Substitutions in a minibinder against a helix-turn-helix regulator

The binder covers a largely helical surface of a helix-turn-helix transcriptional regulator from Chitinophagaceae, where acidic side chains lie among hydrophobic ones and arginines. The binder has 85 residues and meets this surface mainly through its first two helices.

Target: MGEDKYAYELERFGKRIKKLRLDRNLRQLDLEVETGIDRTDISKIENGLKNIEFFTMVRLSYAMDVTLEELFNTPLSDED

Starting binder: MTFRQRVERALERKSRALADKRAILENPGAPEATRREAKRTIRNILFAAEFGRGYVRAHGTPEEREEFERRIAGLEREARELLRL

The predicted pose of the binder on its target:
């Protein structure tokens, strides 16, 4: 019940992380080197399966060279 | 990808980014917004260096650790020099 209300936001966030990574030709292993986040956790984050801390978001933004605004505002293609 | 290939890929990407941003910062005609964006990228590279060291320390042989930590330190030195432009 309560955890279901977070799933939608986690999925959207995870999809945005994946899009930003792919747009930059980065592999999940590249992000692991740059962030210290285990590749398995990166996969969970991208699939909306893991809650993350704010400083983890900062690490991802630095590794992908985006602002925090871009991390949340990058458009997703929902109507493909 | 081997450990060495992963670290080499990261170092090459950072080195190329620093070279690109140096060209911007050395261009007197570059717009101020473009200069700010270049410095943001350089700061991101500088701040991420500790995680690269952590990865190298966790996975590298003693010889690989010494080699790559020197190269990471070199990138950090270059980044700091560029931030003063």
């Amino acid at each position: 019940m309560g955890e279901d209300k977070y799933a939608y936001e986690l999925e959207r966030f995870g999809k945005r992380i994946k899009k930003l990574r792919l747009d930059r030709n980065l592999r999940q292993l590249d992000l692991e080197v740059e962030t210290g986040i285990d590749r398995t956790d990166i996969s969970k984050i991208e699939n909306g399966l893991k809650n993350i801390e704010f400083f983890t978001m900062v690490r991802l933004s630095y590794a992908m060279d985006v602002t925090l605004e871009e991390l949340f505002n990058t458009p997703l293609s929902d109507e493909d | 990808m081997t450990f060495r290939q992963r670290v080499e890929r990261a170092l090459e990407r950072k080195s190329r980014a620093l070279a690109d941003k140096r060209a911007i910062l050395e261009n007197p005609g570059a717009p101020e917004a473009t200069r700010r964006e270049a410095k943001r990228t350089i700061r991101n590279i500088l701040f991420a260096a500790e995680f690269g060291r952590g990865y190298v320390r966790a996975h590298g042989t003693p010889e690989e650790r010494e080699e790559f930590e020197r190269r990471i330190a070199g990138l950090e030195r270059e980044a700091r020099e560029l931030l003063r432009l």

All structures and binding outcomes here are computed predictions, with no affinity measurements behind them. Each variant is compared with the reference, the best design up to that point, initially the starting binder.

Changing R to Q at position 9 and G to L at position 52 appears detrimental to predicted binding. In the binder's first helix, R9 forms a salt bridge with target D30 and a hydrogen bond to the N25 backbone. Neutral Q9 trades these for a hydrogen bond to target R27, while L52, in the second helix, only grazes target V33. The lost charge pairing is a plausible cause.

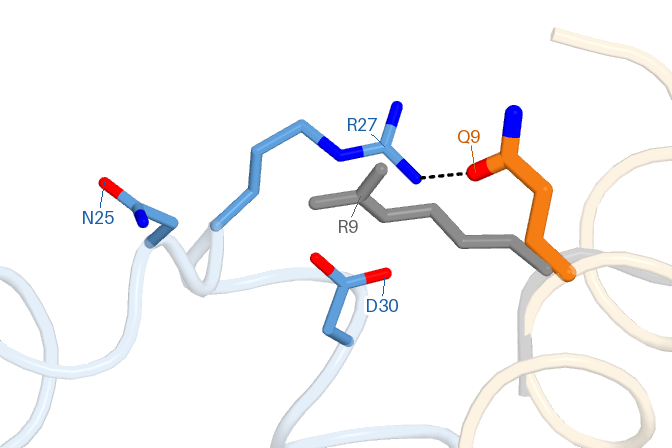
R to Q at position 9 near target N25, R27 and D30, with the old side chain gray, the new one orange and the target blue. In every panel, a dashed line is a polar contact in that particular model; some don't hold up in repeat predictions, and the text doesn't count them.

The predicted verdict on N to Y at position 44, with G to L at position 52, is greatly reduced binding. Binder N44, in the second helix, rests against target Y62 and hydrogen-bonds to D65. Tyrosine may be too bulky there, but the variant cannot be placed reliably, so its contacts are unknown.

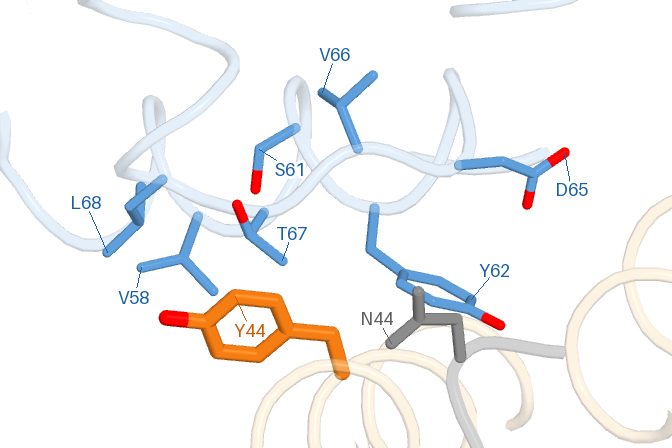
N to Y at position 44 near target Y62, D65 and T67.

With T to R at position 41 and F to N at position 51, the binder is expected to bind more loosely. Both sit in the second helix. R41 keeps a hydrogen bond to target D65 and adds a salt bridge. N51 hydrogen-bonds to the target's E34 backbone but loses the phenyl ring's contact with R59, which may outweigh the polar gains.

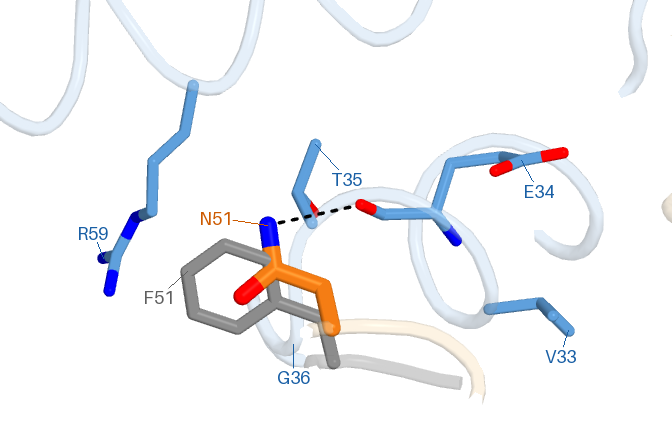
F to N at position 51 near target E34, T35 and R59.

Substituting R to Y at position 13 and Y to R at position 55 appears highly detrimental to predicted binding. In the reference, binder R13 reaches from the first helix to pair with target D30 and E34, while Y55, in the second, covers E32 and V33. No dependable complex emerges, and either loss could be responsible.

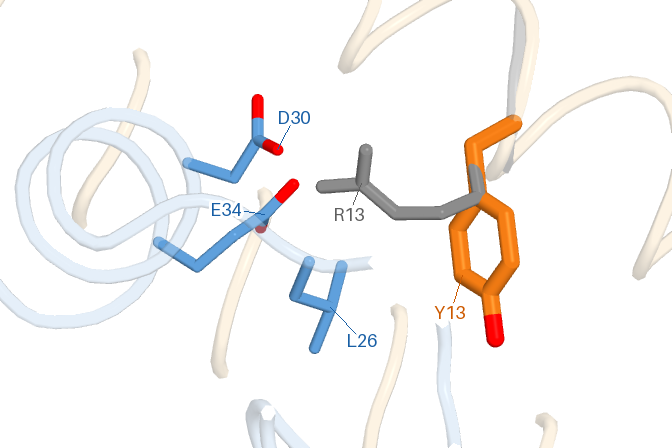
R to Y at position 13, overlaid on the earlier design's pose, near target L26, D30 and E34.

For R to Y at position 6 and Y to L at position 55, the computed verdict is sharply reduced binding. Binder R6, in the first helix, normally lies against target L29, and leucine at 55 offers less surface than tyrosine. The variant's placement is too uncertain to show which matters.

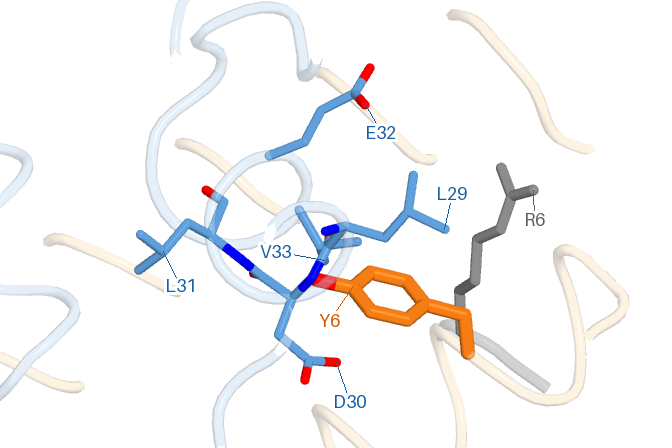
R to Y at position 6, overlaid on the earlier design's pose, near target L29 and V33.

With R to L at position 9 alone, the binder is predicted to hold the target more loosely. L9 just brushes target D30, and binder R13 loses its salt bridge to E34 while taking over the hydrogen bond to N25. As with glutamine, the inference is that a neutral side chain cannot replace the charge facing D30.

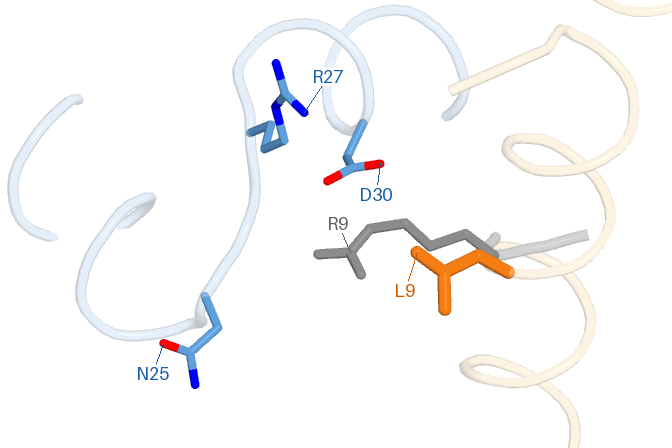
R to L at position 9 near target N25, R27 and D30.

Changing M to D at position 1 and G to L at position 52 appears beneficial to predicted binding. At the binder's N-terminus, methionine merely lies against target R27, whereas aspartate forms a salt bridge with it. L52 still only skims V33, though leucine generally suits a helix better than glycine, so either substitution could help. Both are carried into the new reference.

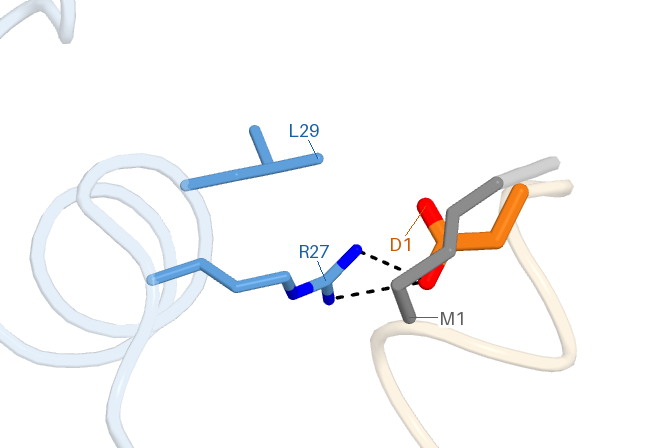
M to D at position 1 near target R27 and L29.

The modelled verdict on R to Y at position 13, with F to H at position 51, is much weaker binding. Tyrosine cannot reproduce binder R13's salt bridge to target E34, and histidine is smaller and more polar than the ring lying over E34, T35 and R59. No trustworthy structure is available to test either explanation.

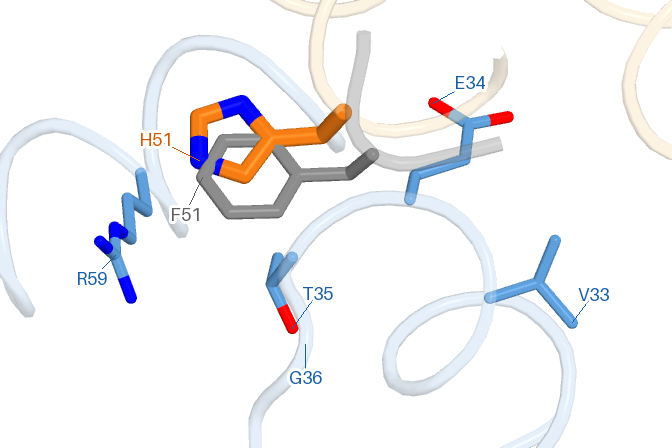
F to H at position 51 near target E34, T35 and R59.

With T to L at position 41, looser binding is expected. Leucine still touches target D65 but lacks threonine's hydroxyl, and binder N44 loses its hydrogen bond to D65 as well. Leaving this carboxylate without its polar partners probably explains the cost.

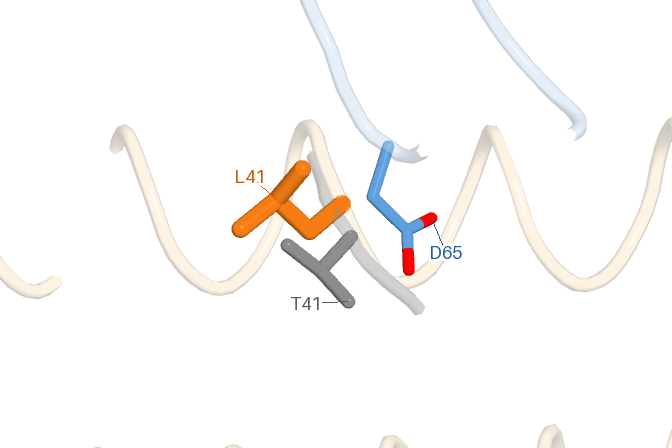
T to L at position 41 beside target D65.

Substituting R to L at position 6 and F to Y at position 51 appears favorable for predicted binding. L6 keeps the contact with target L29 and adds V33, a natural match of hydrophobic side chains. Y51 retains the contacts with target E34, T35 and R59 and extends to G36. Their separate contributions are unknown, and both enter the reference.

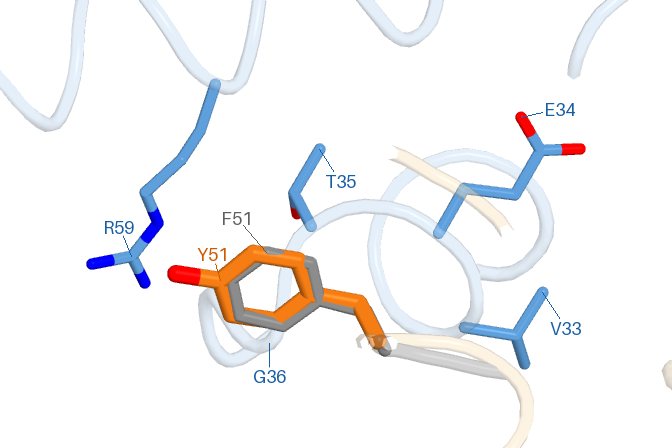
F to Y at position 51 near target E34, T35, G36 and R59.

For R to W at position 13 and R to Q at position 40, the predicted verdict is greatly reduced binding. W13 spreads over target L26, E34, A63 and M64 but forfeits the salt bridges to D30 and E34. In the second helix, binder R40 only grazes target T67, and Q40 finds no stable partner. The likelier problem is position 13, where hydrophobic bulk seems a poor exchange for charge.

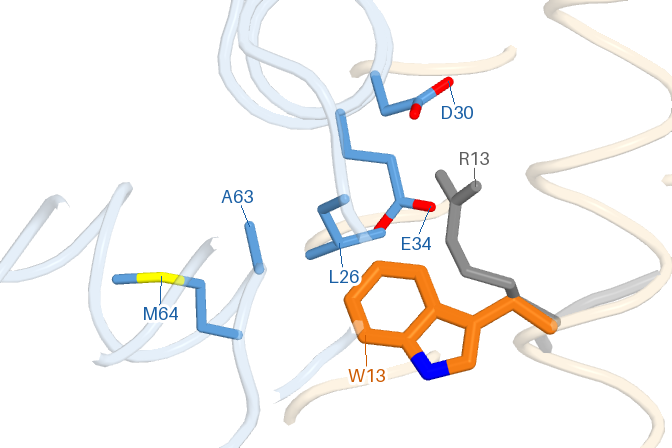
R to W at position 13 near target L26, D30, E34, A63 and M64.

With N to L at position 44 and F to A at position 47, the binder is expected to bind far more loosely. Both second-helix residues still touch target Y62, but A47 no longer reaches R59. Target D65 loses its hydrogen bonds from binder N44 and T41, and a new salt bridge from binder K14 apparently does not compensate.

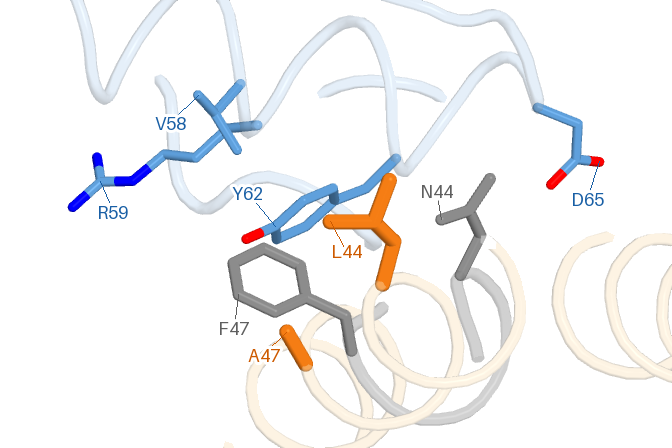
N to L at position 44 and F to A at position 47 near target R59, Y62 and D65.

Changing K to M at position 14 and Y to Q at position 51 appears strongly detrimental to predicted binding. Binder K14, in the first helix, pairs with target E34 and hydrogen-bonds to the A63 backbone, neither of which methionine's side chain can mimic. Glutamine also removes the ring at 51. The modelled complex is too doubtful to apportion the loss.

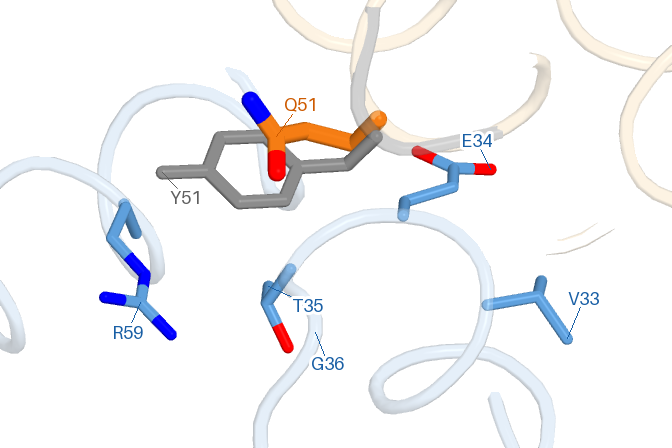
Y to Q at position 51, overlaid on the earlier design's pose, near target E34, T35 and R59.

The computed verdict on L to F at position 52, with Y to D at position 55, is much reduced binding. Both still touch target V33, but position 52 loses a backbone hydrogen bond to it, and binder R13, F47 and Y51 shed contacts. Aspartate may be ill suited beside a hydrophobic valine on an acidic helix.

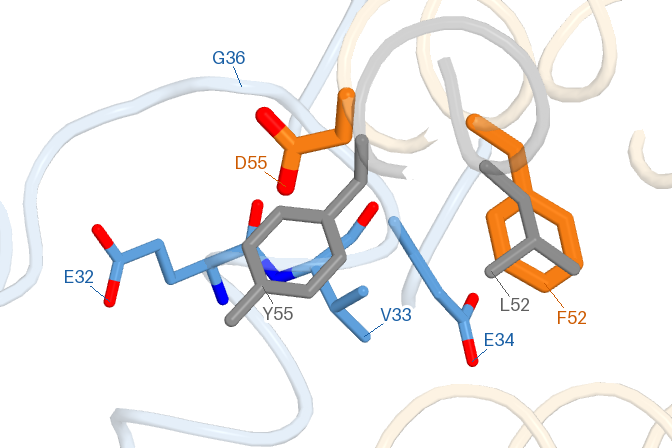
Y to D at position 55 and L to F at position 52 near target E32, V33 and E34.

With Y to W at position 51, predicted binding is about as tight as the reference's. Tryptophan covers the same target residues, E34, T35, G36 and R59, suggesting that either large aromatic ring serves. The reference keeps tyrosine.

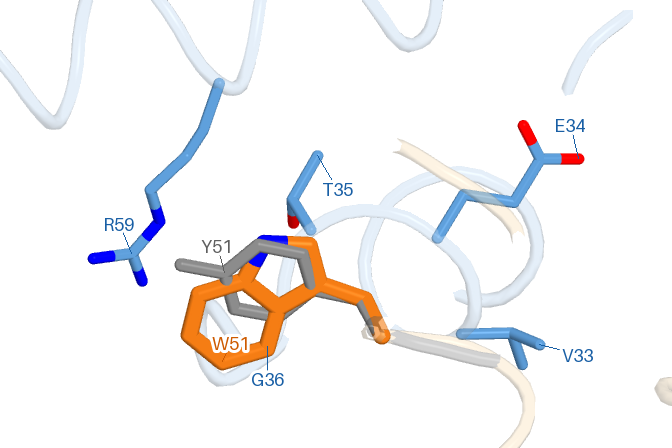
Y to W at position 51 near target E34, T35, G36 and R59.

Substituting F to D at position 47 appears inconsequential for predicted binding. D47 still touches target Y62 but gives up R59. The ring seems dispensable, which points tentatively to N44 as the costlier loss when positions 44 and 47 change together. The reference keeps phenylalanine.

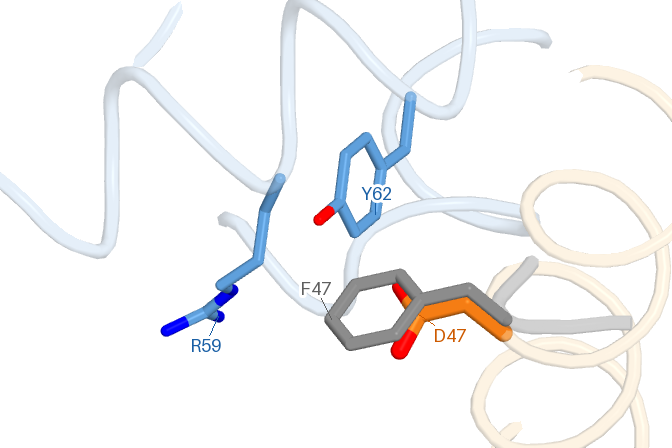
F to D at position 47 near target R59 and Y62.

The predicted verdict on A to T at position 48 is improved binding. In the second helix, alanine scarcely reaches target E34. Threonine hydrogen-bonds to it and also nestles against Y62 and A63, so this small polar side chain seems to fill unused space. Binder K14 loses its hydrogen bond to A63 but keeps its salt bridge with E34. T48 is carried forward.

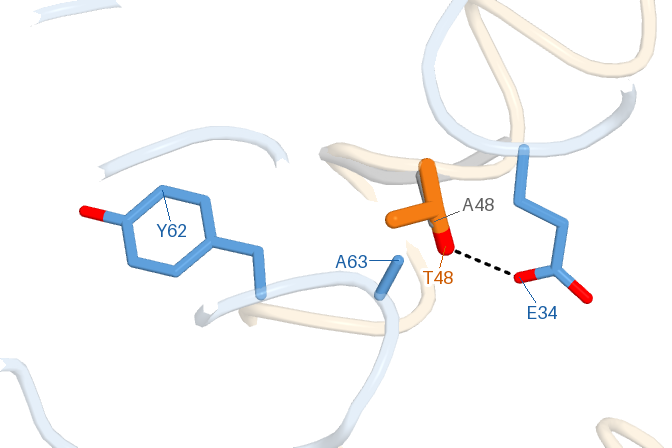
A to T at position 48 near target E34, Y62 and A63.

The best design overall therefore carries D1, L6, T48, Y51 and L52. It is predicted to bind far better than the starting binder, with a confidently modelled interface.

Final binder: DTFRQLVERALERKSRALADKRAILENPGAPEATRREAKRTIRNILFTAEYLRGYVRAHGTPEEREEFERRIAGLEREARELLRL

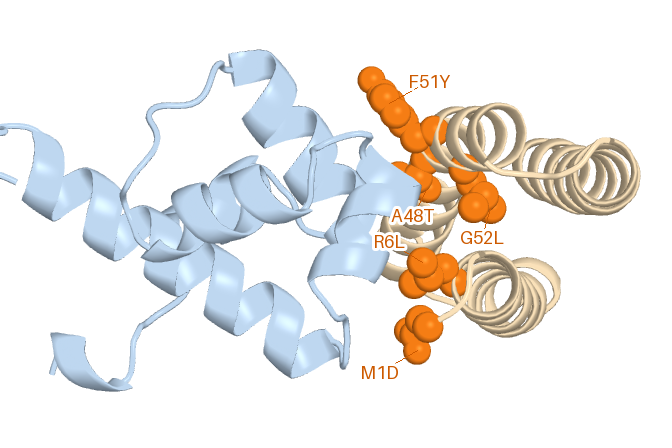
The final complex, with the target pale blue, the binder pale orange and side chains that differ from the start as orange spheres.

On this target, the predictions favor positive charge at binder positions 9, 13 and 14, facing D30 and E34, and compact hydrogen-bond donors at 41, 44 and 48, facing D65 and E34. They favor tyrosine or tryptophan at 51 over target T35 and R59, leucine at 6 and tyrosine at 55 against the L29 and V33 patch, and an acid at 1 beside R27. Position 47 tolerates aspartate, and the value of L52 remains unresolved.

Single substitutions give the firmest evidence, arguing for threonine at 48 and against leucine at 9 or 41. Paired substitutions suggest also avoiding aromatics at 13, larger or nonpolar residues at 44, and smaller polar residues at 51. Above all, the predictions disfavor taking charged or hydrogen-bonding partners away from the target's carboxylates.